The starting design is a 69-residue minibinder modelled against GrpE from Eubacteriales. Every structure and outcome here is computed, and none comes from a binding measurement.

Target sequence: MNLIGKWKVKELPVYPEPGKMIFVAVEDFPKYITDEDLLNDYMQQASFIYEFCEDGTVETMMPIPEEMMEKAKEQGAKIKGNYGVIDTTVWKEEDGKIFYDTKINGTVMDEPVSSFAEIKEAEDGTIRFNAGFTVLERV

Starting binder sequence: MRSVEFELDEDGRITDITIRPDSPPELEEVLGALSQFALRSAARNFLGEPSTAEELEAFIDEIFERFDQ

Co-folded model of the target and the binder:
């Protein structure tokens, strides 16, 4: 699996009723999400670009509204074209599997758990990111 | 026993997340929801609209409500 490069959001999970989760393609969000604030939040998440770099970093980038560009630069944000990097983490390969650092610390039954989560690739070339809760496809 | 804790800096940005789910299936769902929430919060911080403490508490309640089904 070659992760290097840019990935965009293909699907996100929607919860139509308690205990049920379905993955919905970005173009279908308005069909499943009727609350306007929730829809805007999903559209923002769908605008993210994830870049896997050869140096072992993963950058999450969002489009910068034109009116916000100067403020972003004043805040010292890392800018790449019309995108701002909102998060940076690391990825690694171990034993033929790919992992990334969620930066979330935890324990289960008083045992520490790794903050690294596996990135799995499907046969169609999409990958499961954010512990499987974000479906990405190549840009 | 189960818990989700957020650490915030002076600008309201999340700097650390600690979770203590009760079981491995709980861990996976919490981790996924929290990973998405953390990126959403990072985007809001980038735009100068940081998440409020009330929004963080509401999200924690929602996560644990899913497990009490």
């Amino acid at each position: 699996m070659n992760l290097i490069g840019k990935w965009k959001v293909k699907e996100l999970p929607v919860y139509p009723e308690p205990g049920k989760m379905i993955f919905v393609a970005v173009e279908d969000f308005p069909k499943y999400i009727t609350d306007e604030d929730l829809l805007n939040d999903y559209m923002q998440q769908a605008s993210f670009i994830y870049e896997f770099c050869e140096d072992g970093t993963v950058e999450t980038m969002m489009p910068i509204p034109e009116e916000m560009m100067e403020k972003a630069k004043e805040q010292g944000a890392k800018i790449k074209g019309n995108y701002g990097v909102i998060d940076t983490t690391v990825w690694k390969e171990e034993d033929g599997k790919i992992f990334y650092d969620t930066k979330i610390n935890g324990t289960v039954m008083d045992e520490p758990v790794s903050s690294f989560a596996e990135i799995k690739e499907a046969e169609d070339g999409t990958i499961r990111f954010n512990a499987g809760f974000t479906v990405l496809e190549r840009v | 026993m189960r818990s989700v804790e957020f650490e915030l800096d002076e600008d309201g940005r999340i700097t650390d997340i600690t979770i203590r789910p009760d079981s491995p299936p709980e861990l996976e769902e919490v981790l996924g929801a929290l990973s998405q929430f953390a990126l959403r919060s990072a985007a809001r911080n980038f735009l100068g609209e940081p998440s409020t403490a009330e929004e963080l508490e509401a999200f924690i309640d929602e996560i644990f409500e899913r497990f009490d089904q």

The binder's second strand lies along a target segment, with Ile17 and Ile19 making backbone hydrogen bonds to the stretch from Asn105 to Thr107. Its first helix runs from target Val108, past Ala131 and Phe133, to a largely hydrophobic pocket around Met62 and Ile86 that holds binder Phe46. Its second helix reaches target Tyr15. This design is the first baseline, and a mutant that improves on the baseline replaces it.

## E29Q/G32A

E29Q/G32A is expected to reduce affinity and is not kept. In the first helix, Glu29 rests against target Phe133, while Gly32 grazes target Asn130, Ala131 and Phe133. An added methyl group might crowd that patch, but the mutant cannot be placed reliably, and the lost charge could also matter.

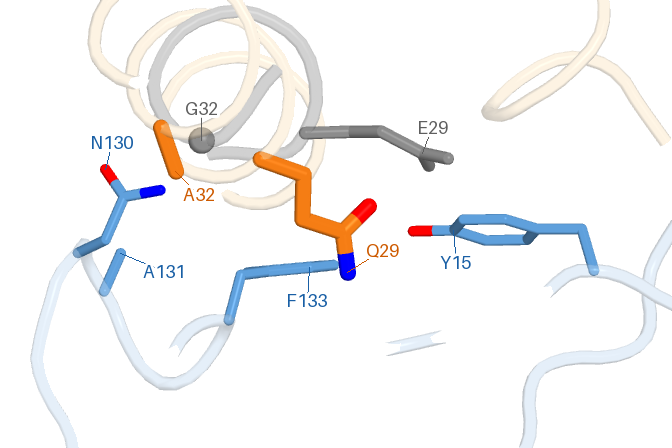
E29Q/G32A is shown with old side chains in gray, new ones in orange, and target Tyr15, Asn130, Ala131 and Phe133 in blue. Throughout, dashed lines are the polar contacts of just the one model drawn; only those that persist from model to model count as bonds in the text.

## L27P

The L27P mutant is expected to be a weaker binder, so leucine stays. Leu27, early in the first helix, lies against target Val108 and Val113. The mutant's binding mode is uncertain, but proline offers less hydrophobic reach and may distort the helix.

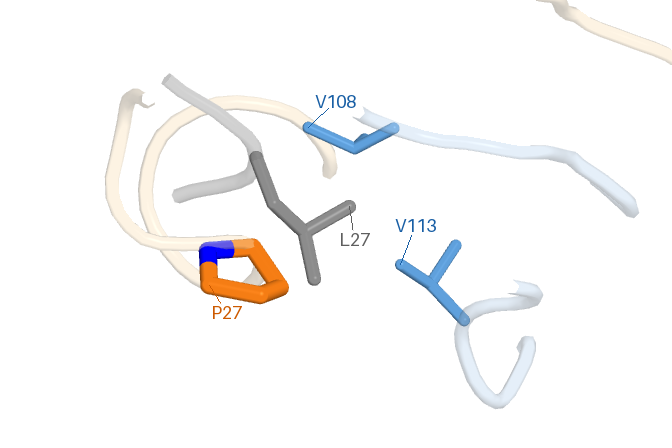
L27P is shown with target Val108 and Val113.

## I19R/R40K

Together, I19R/R40K is predicted to be harmful, and the baseline stands. Binder Ile19 adds a hydrophobic contact with target Ile104 to its strand pairing, and binder Arg40 forms a salt bridge with target Asp41. No dependable arrangement emerges for the mutant. A charge beside Ile104 is a plausible cause, though the shorter lysine may contribute.

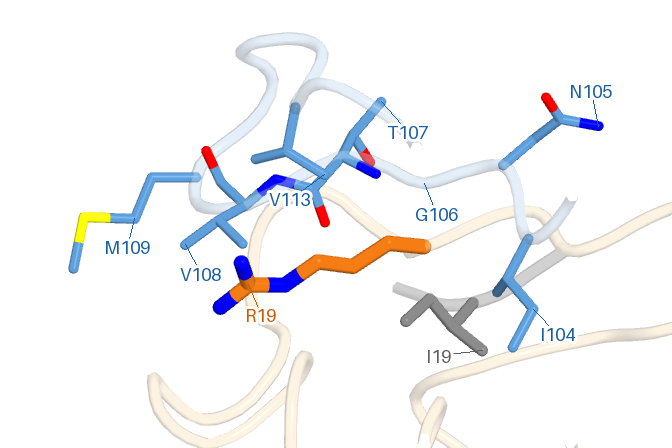
I19R is laid onto the earlier design's pose, beside target Ile104 through Met109 and Val113.

## R66E

R66E is predicted to be harmless, but brings no clear gain and is not adopted. Arg66, in the second helix, lies against target Tyr15 and hydrogen-bonds to it, whereas glutamate only brushes target Tyr15 and Gly19. That interaction seems dispensable here, or is offset by a new contact between binder Arg40 and target Gln45.

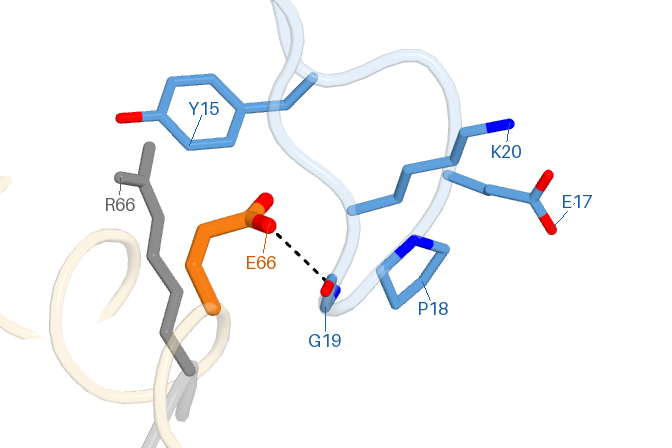
R66E is shown near target Tyr15 and Glu17 through Lys20.

## R20K/P21M

R20K/P21M is expected to enhance affinity and becomes the baseline. Binder position 20 only skims target Thr107 with either side chain. In the following loop, Pro21 contacts target Val108, while Met21 makes backbone hydrogen bonds with target Thr107 and Met109. Proline has no backbone NH, so replacing it probably extends the strand pairing, although neither mutation is tested alone. Binder Arg40 and Leu47 also gain contacts with target Gln45 and Met68, respectively.

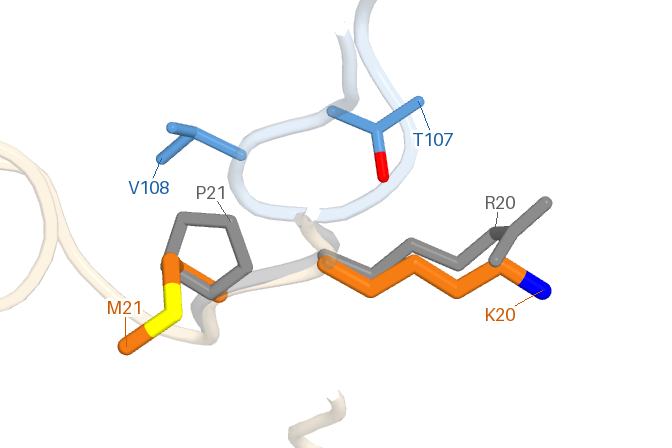
R20K/P21M is shown with target Thr107 and Val108.

## E28M

A weaker binder is expected from E28M, which is dropped. Glu28, in the first helix, has marginal contact with target Phe133, and methionine adds only an equally faint one with target Ala131. These contacts do not explain the loss.

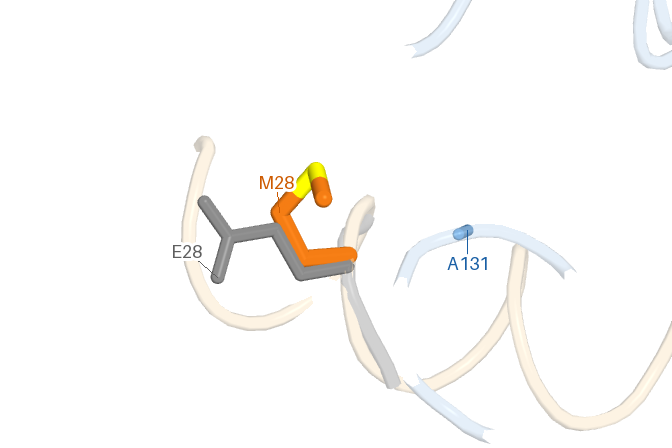
E28M is shown beside target Ala131.

## R40H

R40H is predicted to be harmful, so arginine remains. From the first helix, Arg40 lies against target Gln45 and pairs with the charge of target Asp41. Histidine, shorter and mostly neutral, scarcely reaches target Asp41 and Gln44, making the lost salt bridge a likely cause. Binder Arg66 also loses its hydrogen bond to target Tyr15.

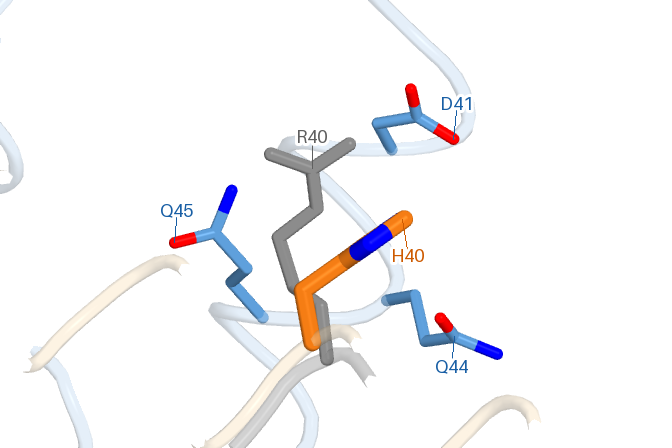
R40H is shown with target Asp41, Gln44 and Gln45.

## D22N/S35F

The D22N/S35F mutant is expected to be a stronger binder, and both mutations join the baseline. Binder loop position 22 stays at the fringe of target Met109. In the first helix, Ser35 contacts only target Asn130, whereas Phe35 also reaches Thr102, Ile104 and Ala131. The ring probably fills space that serine leaves empty, though its effect is not isolated. The binder's strand also gains hydrogen bonds to target Lys103 and Asn105, while a few helix contacts lapse.

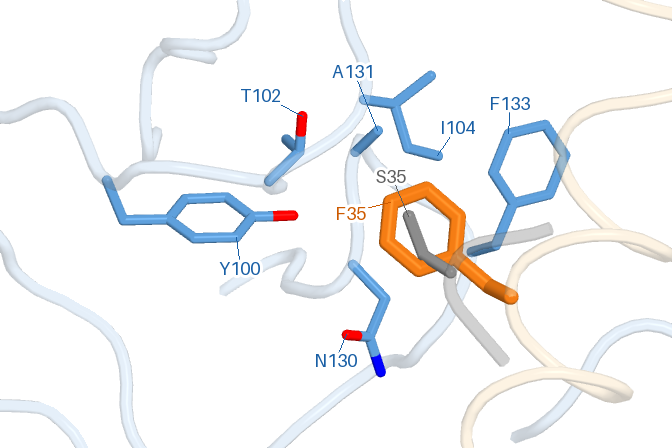
S35F is shown among target Tyr100, Thr102, Ile104, Asn130, Ala131 and Phe133.

## K20F/A42K

K20F/A42K is expected to reduce affinity sharply and is discarded. On the strand, Phe20 meets target Thr107 more fully than lysine does. In the first helix, Lys42 keeps alanine's contact with target Ile86 and adds a salt bridge to target Asp87. However, binder Ile17 and Thr18 each lose a hydrogen bond to target Asn105, suggesting that the bulkier side chains come at the strand's expense.

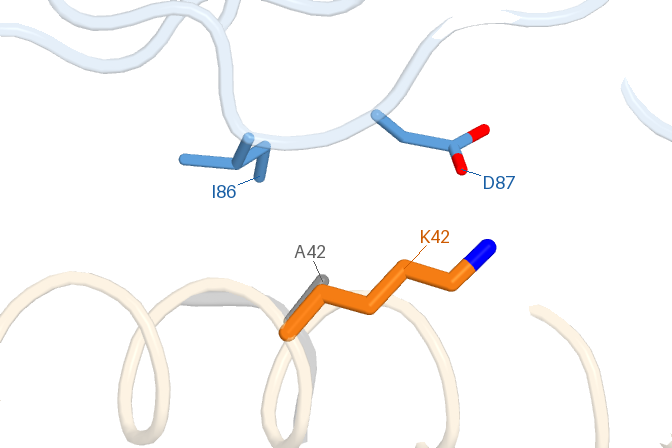
A42K is shown with target Ile86 and Asp87.

## A33E

A33E is predicted to be harmful, leaving the baseline unchanged. Ala33, in the first helix, lightly touches target Tyr15, while glutamate finds no lasting partner. Binder Ile17 and Thr18 lose hydrogen bonds along target Lys103 and Asn105, which may outweigh the contacts gained elsewhere.

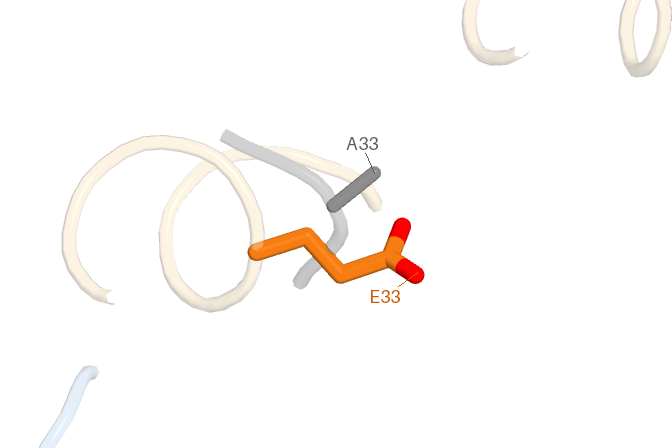
A33E is shown with no target residue near enough to draw.

## E28V/F46W

E28V/F46W is expected to give a much weaker binder and is not retained. Binder Glu28 is peripheral, but Phe46 nestles among target Met62, Ile64, Ala72, Ala77, Gly84, Val85 and Ile86. Tryptophan may be too large for this pocket, and valine generally suits helices poorly. With no trustworthy placement for the mutant, both explanations remain tentative.

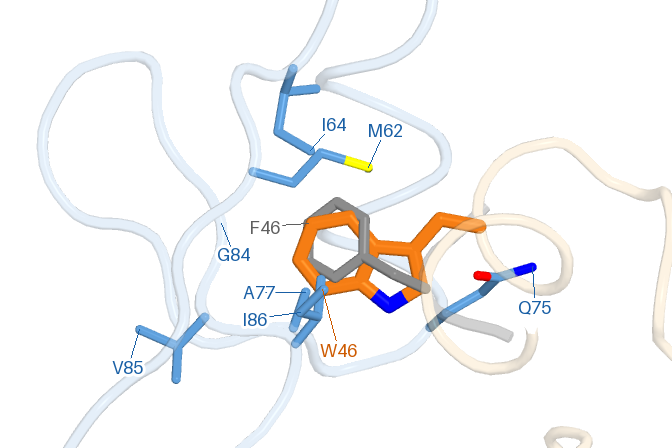
F46W is shown with target Met62, Ile64, Gln75, Ala77 and Gly84 through Ile86.

## Q36R

Q36R is expected to enhance affinity greatly and becomes the baseline. Gln36, in the first helix, hydrogen-bonds to target Tyr42 and contacts target Gln45. Arginine forms a salt bridge with target Asp41, lies against Tyr42 and makes a backbone hydrogen bond to Gln45. Its length and charge appear well suited to this acidic and aromatic patch.

The strand pairing also slides by two residues, with binder Thr15 now bonded to target Asn105 and binder Ile17 to target Thr107. The predicted gain comes despite binder Arg13 approaching the like charge of target Lys103.

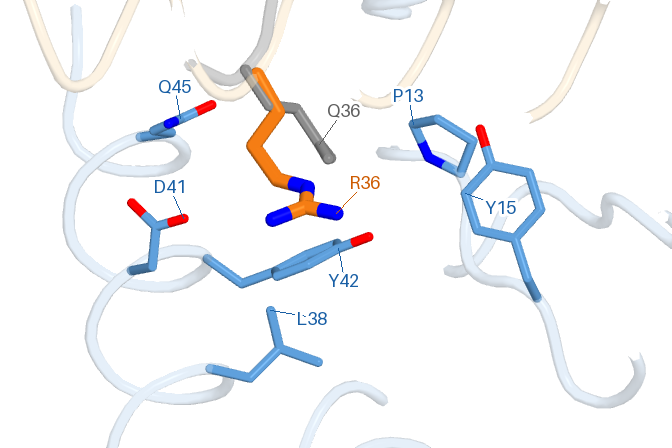
Q36R is shown with target Tyr15, Leu38, Asp41, Tyr42 and Gln45.

## R66F

R66F is predicted to be very harmful, and arginine stays. Binder Arg66 now hydrogen-bonds to the backbone of target Tyr15 and rests on target Pro18. Phenylalanine holds no consistent contact, and the strand slips back to its earlier pairing. Since glutamate is tolerated here in the starting design, the cost may be particular to this baseline or to a hydrophobic ring.

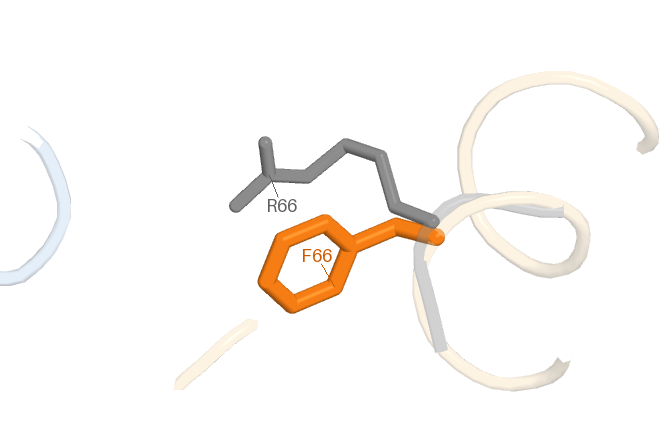
R66F is shown with the old binder laid onto the new pose and no target residue near enough to draw.

## A33E/F46Y

A large reduction in affinity is expected from A33E/F46Y, which is set aside. Binder Glu33 now hydrogen-bonds to target Tyr15, which alanine only grazes, and contacts target Phe133. Binder Tyr46 meets target Gln75, Ala77 and Ile86 but loses most of the pocket, including Met62 and Ile64. The binder shifts and its strand pairing changes. The hydroxyl may suit the pocket poorly, but A33E alone is unfavorable on an earlier baseline and could share the blame.

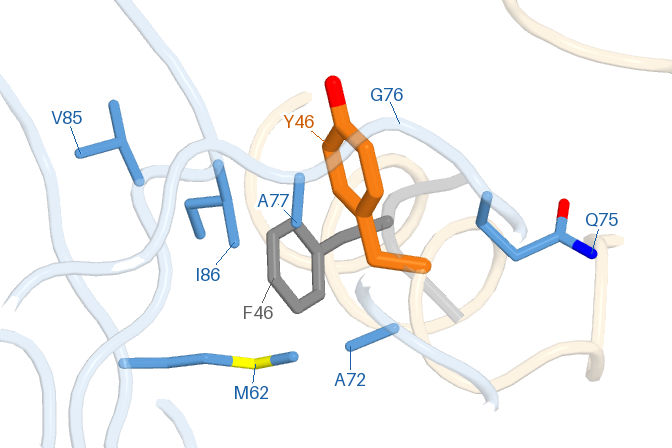
F46Y is shown with target Met62, Ala72, Gln75, Ala77 and Ile86.

## D16N/F35S

The D16N/F35S mutant is expected to be a far weaker binder, so the baseline holds. On the strand, Asn16 turns a faint contact with target Asn105 into a hydrogen bond. Binder Ser35 keeps only target Asn130, giving up Thr102, Ile104, Ala131 and Phe133, as the binder moves and resumes its earlier strand pairing. This again suggests that the ring matters, though it is still not varied alone.

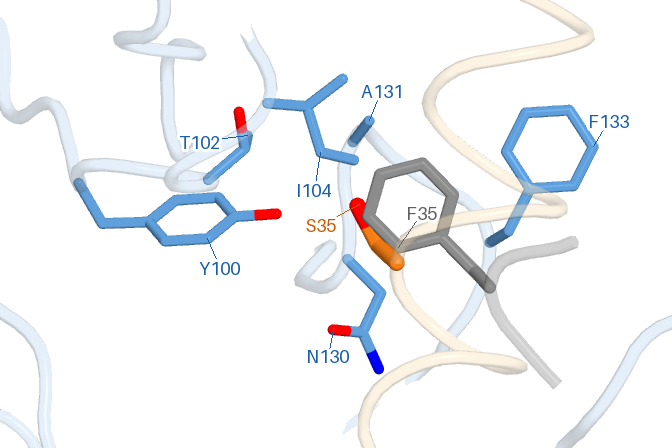
F35S is shown among target Tyr100, Thr102, Ile104, Asn130, Ala131 and Phe133.

## L31V/R40H

L31V/R40H is predicted to be strongly harmful and is not kept. Binder Leu31 contacts target Phe133, whereas valine meets target Thr102 and Ala131. Binder Arg40 by now only skirts target Asp41 and Gln45, and histidine hydrogen-bonds to Asp41. The binder is displaced and its strand pairing reverts, which may matter more than either local change.

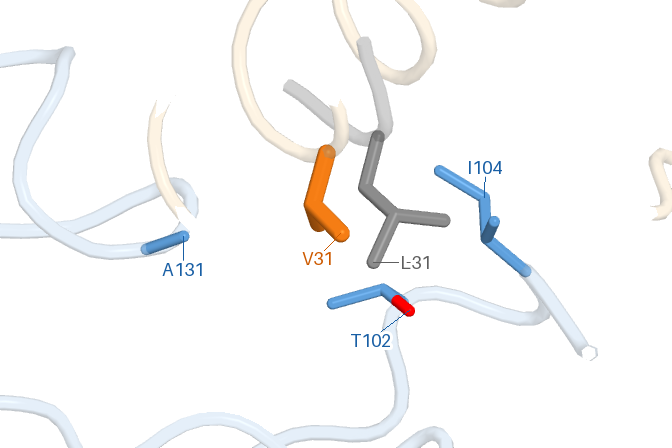
L31V is shown with target Thr102, Ile104 and Ala131, with the old binder laid onto the new pose.

## The resulting design

The best design is the Q36R baseline, carrying R20K/P21M/D22N/S35F/Q36R. Its interface is modelled with confidence, and it is expected to be a much stronger binder than the starting design.

Final binder sequence: MRSVEFELDEDGRITDITIKMNSPPELEEVLGALFRFALRSAARNFLGEPSTAEELEAFIDEIFERFDQ

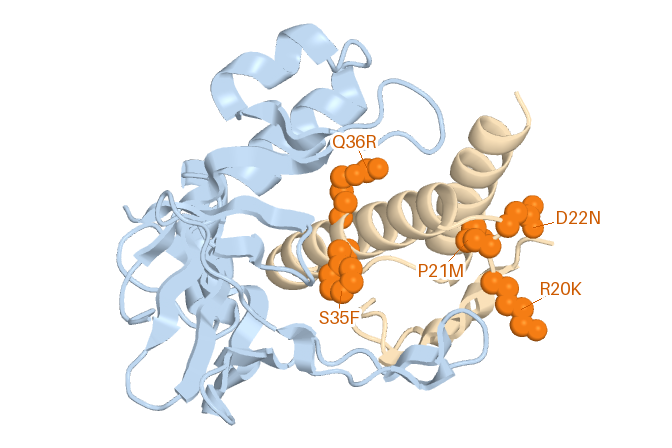
The whole final complex is shown with the target in pale blue, the binder in pale orange and the side chains that differ from the start as orange spheres.

## What the predictions favor

The predictions favor a binder helix with two phenylalanine anchors: Phe35 against target Ile104, Ala131 and Phe133, and Phe46 in the pocket lined by target Met62, Ile64 and Ile86. They also favor a long, positive side chain facing target Asp41, supplied first by Arg40 and finally by Arg36. Alongside, a strand should pair with the target backbone from Asn105 to Met109, with hydrophobic Ile17 and the helix's Leu27 covering target Ile104 and Val108.

Mutations to avoid, each predicted to be harmful alone, are L27P, E28M, A33E, R40H and R66F. Paired mutations also caution, less directly, against a larger or more polar ring at binder position 46, smaller side chains at 31 and 35, and positive charges at 19 and 42. A new local contact appears to be worth little if the anchors or strand pairing are lost in making it.